# Designing a nanobody against PH0763

The target is the putative transcriptional regulatory protein PH0763 from Thermococci.

Target sequence: MKTFLTEQQIKVLVLRAKGLKQSEIAKILKTTRANVSILEKRALEKIEKAKNTLLLWEQINSKVNVNVKAGEDIFSVPEKLFKKADEAGVKVPYSTAEIIAFLVEHAPIENRLAKRDFVIFLDSKNRLRISDCLINLDEIEKK

Starting nanobody, numbered sequentially along the chain: DVQLQASGGGSVQAGGSLRLSCVASQNITDNDLVGWYRQVPGSQRERVALIYEDHTLYAGSVEGRFTISRDNAKNSIYLQMNNLKPEDSAVYYCRAVRNGDYWGQGTQVTVSS

The two are predicted to dock like this:
């Protein structure tokens, strides 16, 4: 089994999941608590990066995505999403109210406005997702 | 700023009904998202019902039993709760999203077997 986690990182995570403190883990692995802390931190960072990589992959393959700019009224987003879906020949399995509910619960907003740039898209299972990664295909295609 | 005042909670036997009310300090319009959330101690707040324009959205666990409504003339949002179950026991919070994101103080609903 190949992962980005090292064997020692896996051991630390397994023992943490069993409820052991870092000092207890250090005794088991014959190392310092400081080293266990570093191993755990680096392991969690790798997990977060892997989650972001998978999200980016879903975003790249999405046929329906909308860039939302900072300051934009999120109540305008459902119309944009439906328009993108119509252009792509994709059925959106959510109502306007469902999309707005998702945005107010998961998007980076302050009040009713986008707090920063983000992307809302439909993933491969037709679920709504939010990403901070703004993909600019025009710049990638330029040489 | 909008202030929201929730009321109408209480204790009721399973199968009973309650009607929650939420009064806003400023006008509410159909362009505002309004609704109800609930929270059991130790859990995150969960969506119960929302209304935006003529669109409504209910949590699956309450659909067919709860009805959200609003009366813009009275700046009020309501939640009619019928056929209450013990798992509906929670603090219920009203929410309004317009030029800001506003929450009521909550009202306790307790349903006994």
């Amino acid at each position: 089994m190949k992962t980005f986690l090292t064997e020692q990182q896996i051991k630390v995570l397994v023992l943490r999941a069993k409820g052991l403190k870092q000092s207890e883990i250090a005794k088991i692995l014959k190392t310092t608590r400081a080293n266990v802390s570093i191993l755990e931190k680096r392991a969690l960072e790798k997990i977060e990066k892997a989650k972001n990589t998978l999200l980016l992959w879903e975003q790249i393959n999405s046929k329906v995505n909308v860039n939302v700019k900072a300051g934009e009224d999120i109540f305008s987003v459902p119309e944009k999403l439906f328009k993108k879906a119509d252009e792509a020949g994709v059925k959106v399995p959510y109502s306007t109210a469902e999309i707005i509910a998702f945005l107010v619960e998961h998007a980076p907003i302050e009040n009713r406005l986008a707090k920063r740039d983000f992307v809302i898209f439909l993933d491969s299972k037709n679920r709504l997702r939010i990403s901070d990664c703004l993909i600019n295909l025009d710049e990638i295609e330029k040489k | 700023d909008v202030q929201l005042q929730a009321s109408g909670g209480g204790s009721v036997q399973a199968g009973g009904s309650l009607r929650l009310s939420c009064v806003a300090s400023q006008n509410i319009t159909d362009n505002d998202l309004v609704g109800w959330y609930r929270q059991v101690p130790g859990s995150q707040r969960e969506r119960v019902a929302l209304i935006y324009e003529d669109h409504t959205l209910y949590a699956g666990s309450v659909e067919g039993r709860f009805t959200i409504s609003r009366d813009n003339a009275k700046n009020s949002i309501y939640l009619q709760m019928n056929n209450l179950k013990p798992e509906d026991s929670a603090v219920y919070y009203c929410r309004a999203v317009r030029n800001g994101d506003y929450w009521g103080q909550g009202t306790q609903v307790t349903v006994s077997s």

All structures and effects on binding here are computational predictions, not measurements.

## L50K/L57Q

Problem: What happens when two CDR2 leucines become polar?

Solution: The predicted effect is negative. Neither the starting nanobody nor this variant is placed reliably on the target, so contacts cannot explain it. The start remains the current lead.

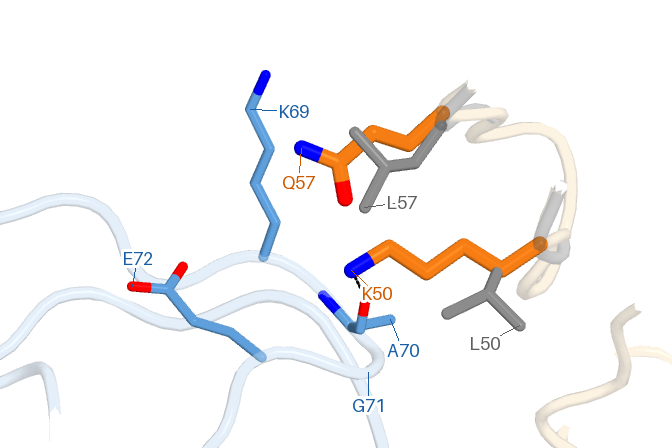
L50K/L57Q near target Lys69 and Glu72, with the old binder overlaid on the new pose (old side chains gray, new orange, target blue). Only one of the repeated predictions is pictured each time, with dashes for its possible hydrogen bonds; a bond that most other predictions lack is treated as absent in the text.

## L50R/R98K/D101N

Problem: How does a net gain of positive charge across CDR2 and CDR3 fare?

Solution: It is predicted to destabilize the complex and is dropped. The binding position stays uncertain, leaving no clear cause.

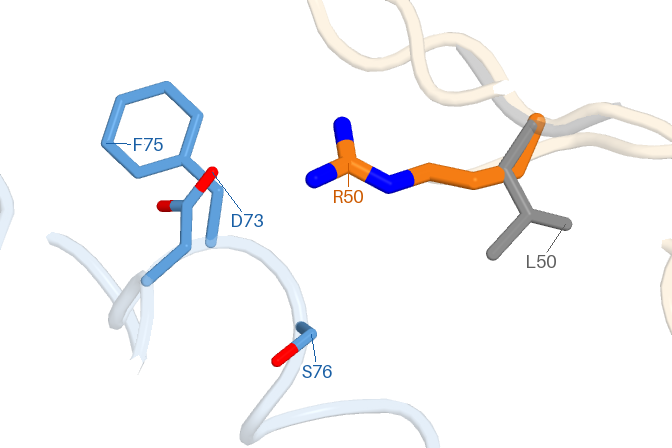
L50R near target Asp73, Phe75 and Ser76, with the old binder overlaid on the new pose.

## D32W

Problem: What if a bulky tryptophan replaces an aspartate in CDR1?

Solution: The predicted effect is negative, again with no dependable structure to interpret. Binder Asp32 stays.

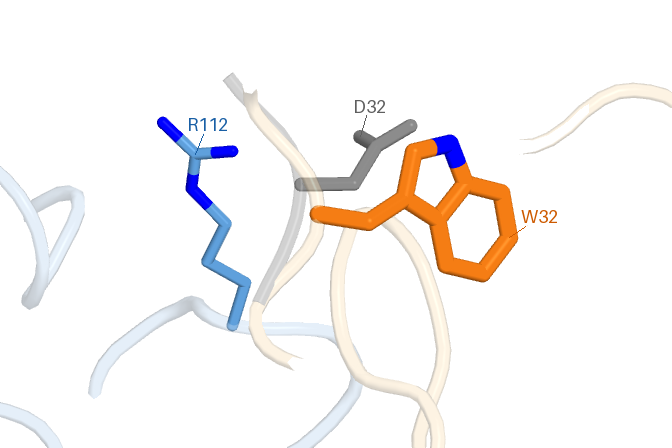
D32W with target Arg112.

## L33E

Problem: How does an acid do in place of the neighboring CDR1 leucine?

Solution: This mutation is predicted to destabilize the complex and is discarded. Losing a hydrophobic side chain may matter, but the placement is too uncertain to tell.

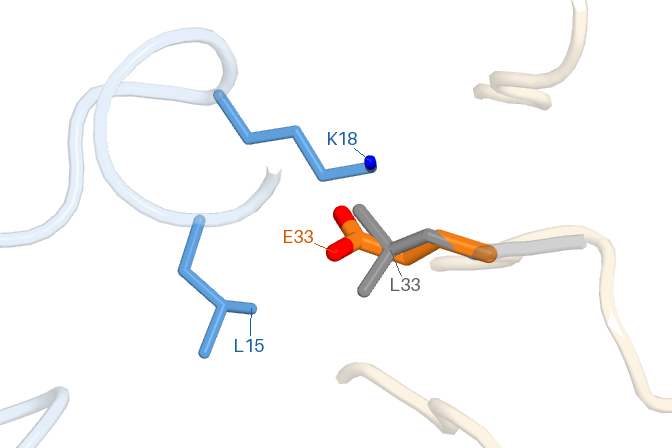
L33E near target Leu15 and Lys18, with the old binder overlaid on the new pose.

## N31S/Y52A/R95L

Problem: What follows from shortening one side chain in each CDR?

Solution: The predicted effect is negative, and there are no trustworthy contacts to compare. The starting nanobody is still the current lead.

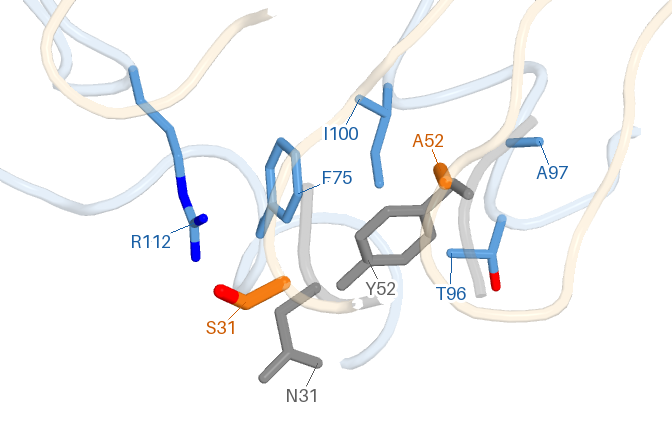
N31S and Y52A with target Phe75, Thr96, Ile100 and Arg112.

## V97L

Problem: What does one extra carbon on this CDR3 side chain do?

Solution: It is predicted to stabilize the complex, and the variant becomes the current lead. The nanobody now has a well-defined position, with its Leu97 against target Phe75, Asn111 and Arg112. Leucine's longer reach probably fills a space between the target's helix and loop that valine cannot.

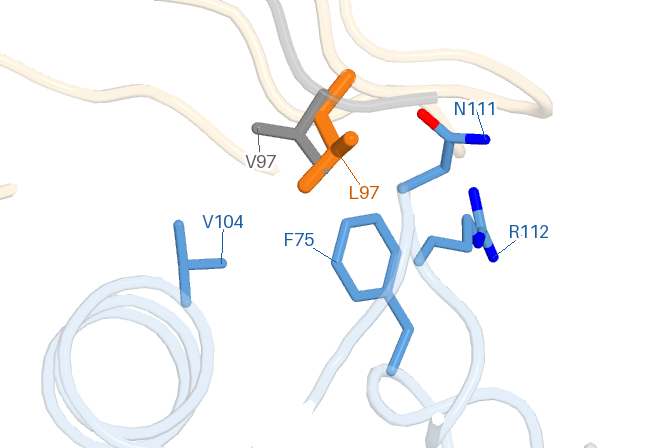
V97L with target Phe75, Val104, Asn111 and Arg112.

## N31Q/L57E/D101H

Problem: What if CDR1 takes a longer amide, CDR2 an acid and CDR3 a histidine?

Solution: The predicted effect is strongly negative, and the variant is rejected. In the current lead, binder Asn31 and Asp101 form backbone hydrogen bonds with target Arg112 and Asn111, while binder Leu57 rests on target Ala97 and Glu98. The variant loses that defined placement. Repulsion between binder Glu57 and target Glu98 is plausible, though not tested alone.

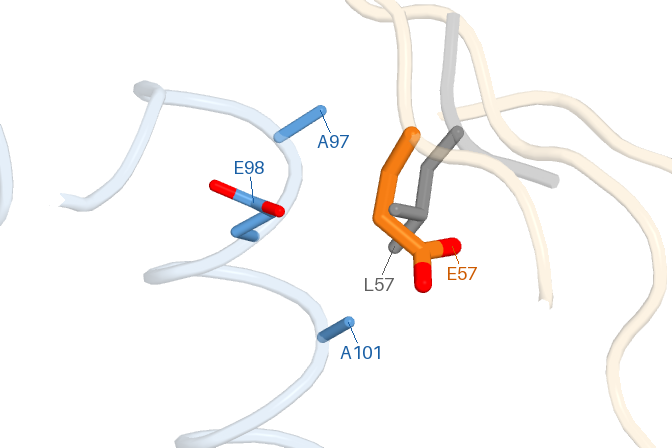
L57E with target Ala97, Glu98 and Ala101.

## L33V/G100S

Problem: How does a shorter hydrophobic residue in CDR1 combine with a serine in CDR3?

Solution: The pair is predicted to destabilize the complex greatly and is not kept. Binder Leu33 lies against target Phe75 and Ile100 in the current lead, and binder Gly100 only grazes target Asn111. The variant has no reliable placement. Valine may be too short, or serine may restrict the loop.

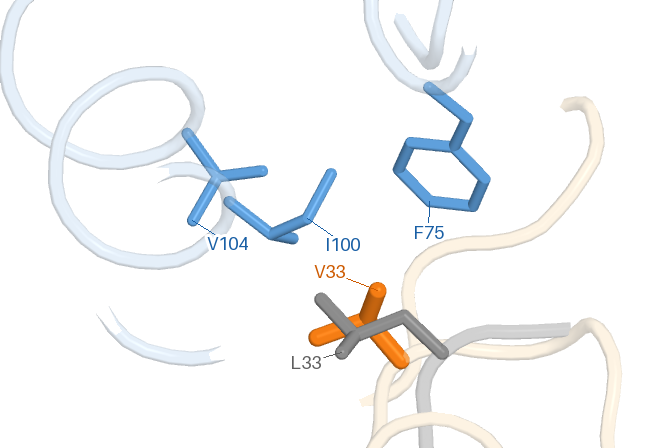
L33V with target Phe75, Ile100 and Val104.

## Y52F/H55E/R98G

Problem: What happens when CDR2 loses a hydroxyl and gains an acid, while CDR3 loses an arginine?

Solution: The predicted effect is positive, making this the current lead. Binder Phe52 keeps tyrosine's contacts with target Phe75, Thr96 and Ile100, so the hydroxyl seems dispensable. Where binder His55 leans on target Thr96, Glu55 meets target Ala97 and hydrogen-bonds to its backbone and to Ser95. An acid generally suits the exposed backbone amides at the start of a helix, which may explain the gain.

Binder position 98 only brushes target Arg112 either way, and binder Arg47 loses contact with target Ala101.

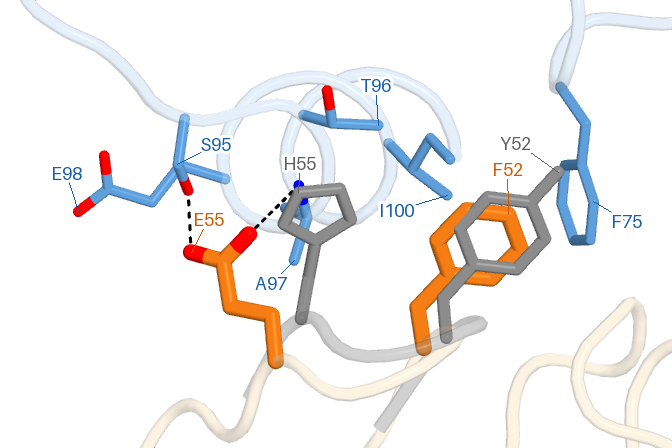
Y52F and H55E with target Phe75, Ser95, Thr96, Ala97 and Ile100.

## N31F/G100L

Problem: How do larger hydrophobic residues in CDR1 and CDR3 fare?

Solution: Together they are predicted to stabilize the complex, and both join the current lead. Binder Leu100 sits against target Asn111, which glycine hardly reaches. Binder Phe31 gives up the backbone hydrogen bond to target Arg112 and finds no lasting partner. However, binder Asp32 gains a salt bridge to Arg112 and contact with target Phe75, and binder Leu33 reaches target Val104. Some of the benefit may therefore come from CDR1 resettling.

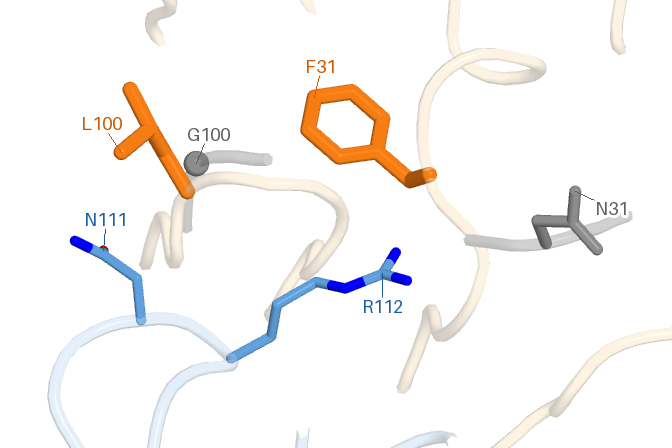
N31F/G100L with target Asn111 and Arg112.

## L50V/E55Q/G98R

Problem: What if CDR2 takes a valine and a neutral amide, and arginine returns to CDR3?

Solution: Predicted stability is essentially unchanged, so the current lead stands. Binder Gln55 keeps the contacts with target Ser95 and Ala97, suggesting that charge is not essential there. Binder Val50 has less contact with target Ala101 than leucine does, and binder Arg98 merely skims target Arg112. Binder Leu33, Phe52 and Leu97 also lose some packing, without an evident net cost.

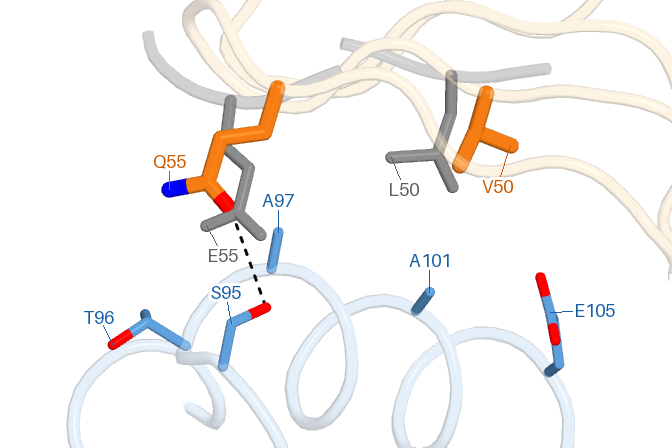
L50V and E55Q with target Ser95, Ala97 and Ala101.

## L33V/E55W

Problem: What comes of pairing valine in CDR1 with tryptophan in CDR2?

Solution: The predicted effect is large and negative, and both mutations are dropped. In the current lead, binder Leu33 touches target Val104 and binder Glu55 hydrogen-bonds to target Ser95. The variant cannot be placed with confidence. Tryptophan may crowd this polar site, though L33V has now appeared in two severe losses and is also suspect.

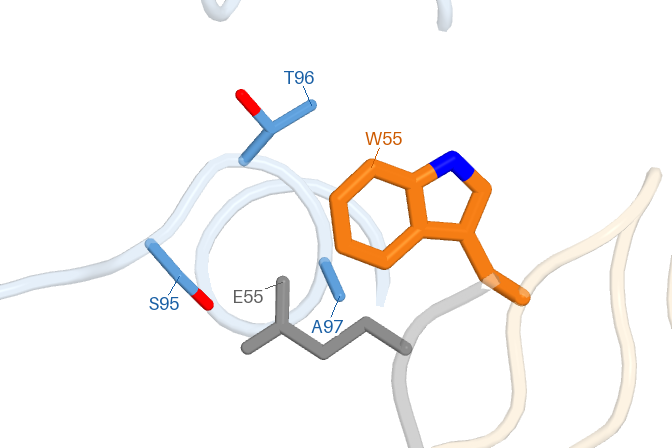
E55W with target Ser95, Thr96 and Ala97.

## E53R/L57I/L100I

Problem: How does a CDR2 charge reversal fare alongside leucine-to-isoleucine swaps in CDR2 and CDR3?

Solution: The variant is predicted to stabilize the complex and becomes the current lead. Like the leucines, binder Ile57 covers target Ala97 and Glu98, and binder Ile100 meets target Asn111. Binder Glu53 has no steady partner, whereas Arg53 approaches target Arg112, normally an unfavorable pairing. These contacts do not explain the gain. It may be indirect, since binder Arg47 regains target Ala101 and binder Glu55 recovers a lapsed hydrogen bond to the target's Ala97 backbone.

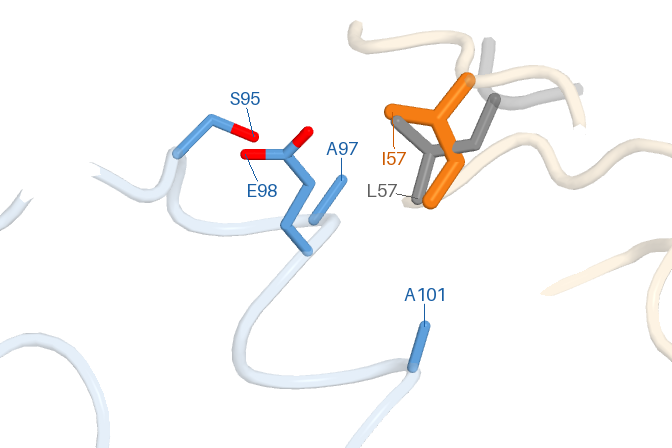
L57I with target Ala97, Glu98 and Ala101.

## L97F/G98W/D101N

Problem: What happens when CDR3 gains two aromatic residues and loses an acid?

Solution: The predicted effect is negative, so the current lead is retained. Binder Phe97 adds target Val104 and Ile109 to leucine's partners, and binder Trp98 gains a backbone hydrogen bond with target Arg112. Binder Asn101 keeps its backbone bond with target Asn111 but loses the packing there. More contacts need not mean a better fit, and the added bulk may strain the loop.

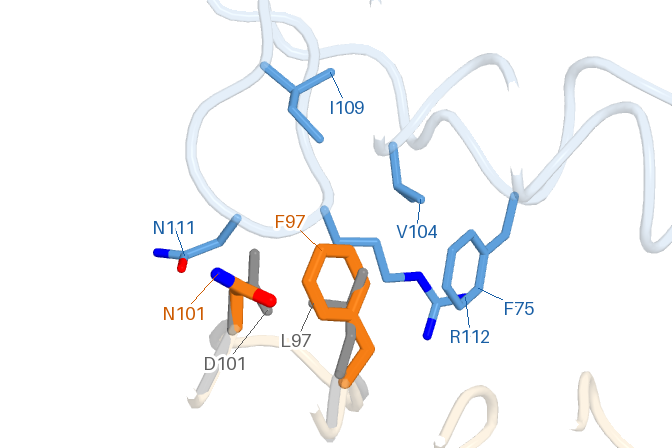
L97F and D101N with target Phe75, Val104, Ile109 and Asn111.

## F52L/D101E

Problem: What if leucine replaces the CDR2 phenylalanine and the CDR3 acid lengthens?

Solution: This pair is predicted to destabilize the complex and is set aside. Binder Leu52 keeps target Ala97 and Ile100 but loses Phe75 and Thr96. Binder Glu101 retains only the backbone bond with target Asn111, and the recovered contacts of binder Arg47 and Glu55 disappear. Reduced packing at either mutated site could be responsible.

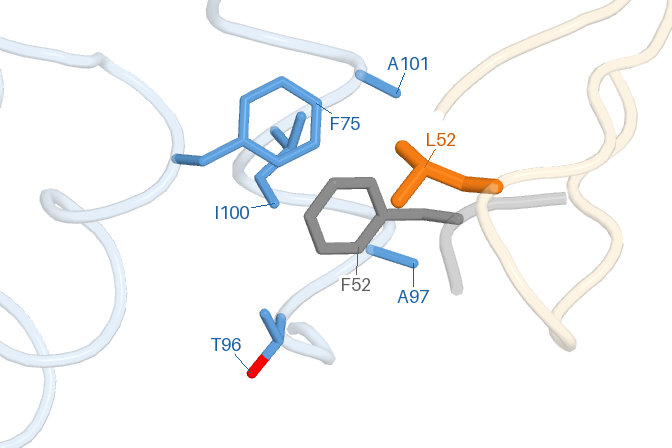
F52L with target Phe75, Thr96, Ala97 and Ile100.

## E55D/I57F/N99G

Problem: How do a shorter acid and an aromatic ring in CDR2 combine with glycine in CDR3?

Solution: Their predicted effect is negative, and none is carried forward. Binder Asp55 adds a hydrogen bond to the target's Thr96 backbone, and binder Leu33 gains target Ile100. Binder Phe57, however, loses target Ala97 and keeps only Glu98. Binder position 99 stays marginal. A poorly fitting ring or a looser CDR3 may outweigh the additions.

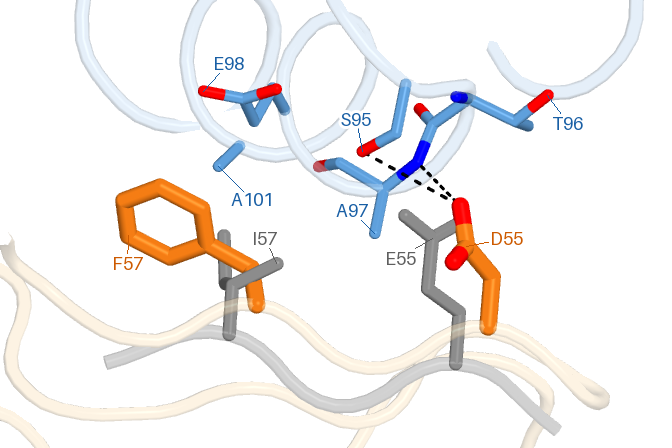
E55D and I57F with target Ser95, Thr96, Ala97 and Glu98.

## L97A

Problem: What does trimming this CDR3 leucine to a methyl group do?

Solution: It is predicted to destabilize the complex, so leucine stays. Binder Ala97 scarcely reaches target Phe75 and loses Asn111 and Arg112, supporting the idea that this position needs reach.

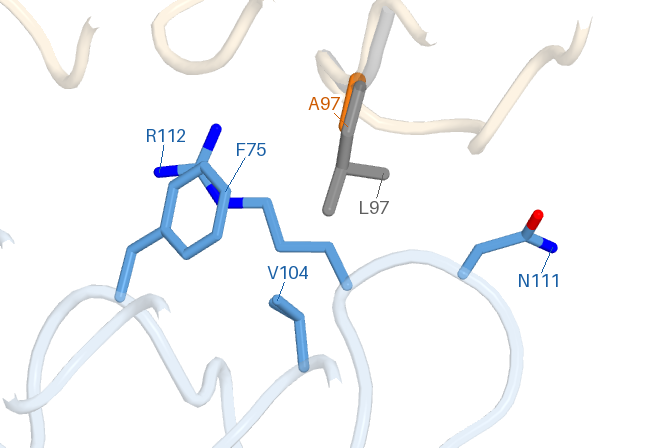
L97A with target Phe75, Val104, Asn111 and Arg112.

## What this target wants

The best design carries N31F/Y52F/E53R/H55E/L57I/V97L/R98G/G100I. Its interface is confidently modelled, and its predicted binding is far better than that of the start.

Final sequence: DVQLQASGGGSVQAGGSLRLSCVASQNITDFDLVGWYRQVPGSQRERVALIFRDETIYAGSVEGRFTISRDNAKNSIYLQMNNLKPEDSAVYYCRALGNIDYWGQGTQVTVSS

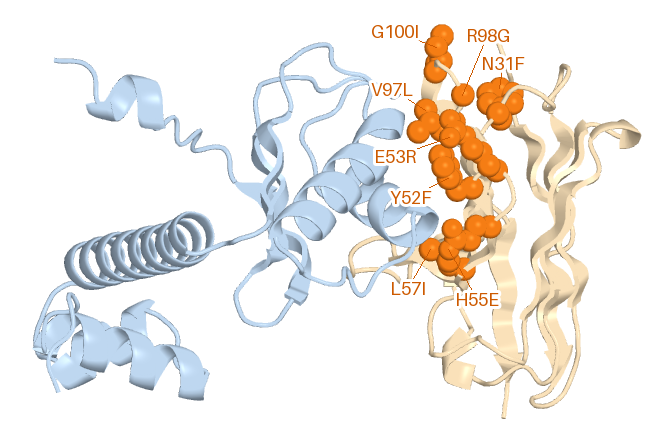
The final complex, with the target pale blue, the binder pale orange and mutated side chains as orange spheres.

The predictions most clearly favor leucine at binder position 97, against target Phe75, Asn111 and Arg112. Both valine and alanine do worse in direct comparisons.

Combined mutations suggest further preferences in the binder: an aromatic ring at 52 for target Phe75 and Ile100, a hydrogen-bonding glutamate or perhaps glutamine at 55 for target Ser95, and branched hydrophobic residues at 57 and 100 for target Ala97 and Asn111, respectively.

The predictions also favor keeping binder Asp32 opposite target Arg112, Leu33 beside target Val104 and Asp101 beside target Asn111. Binder framework residues Tyr37 and Arg47, never varied, engage target Glu105 through a hydrogen bond and a salt bridge.

Changes to avoid in the binder, mostly inferred from combinations, are shortening or charging Leu33, bulk at 55, an acid or ring at 57, and paired aromatics at 97 and 98.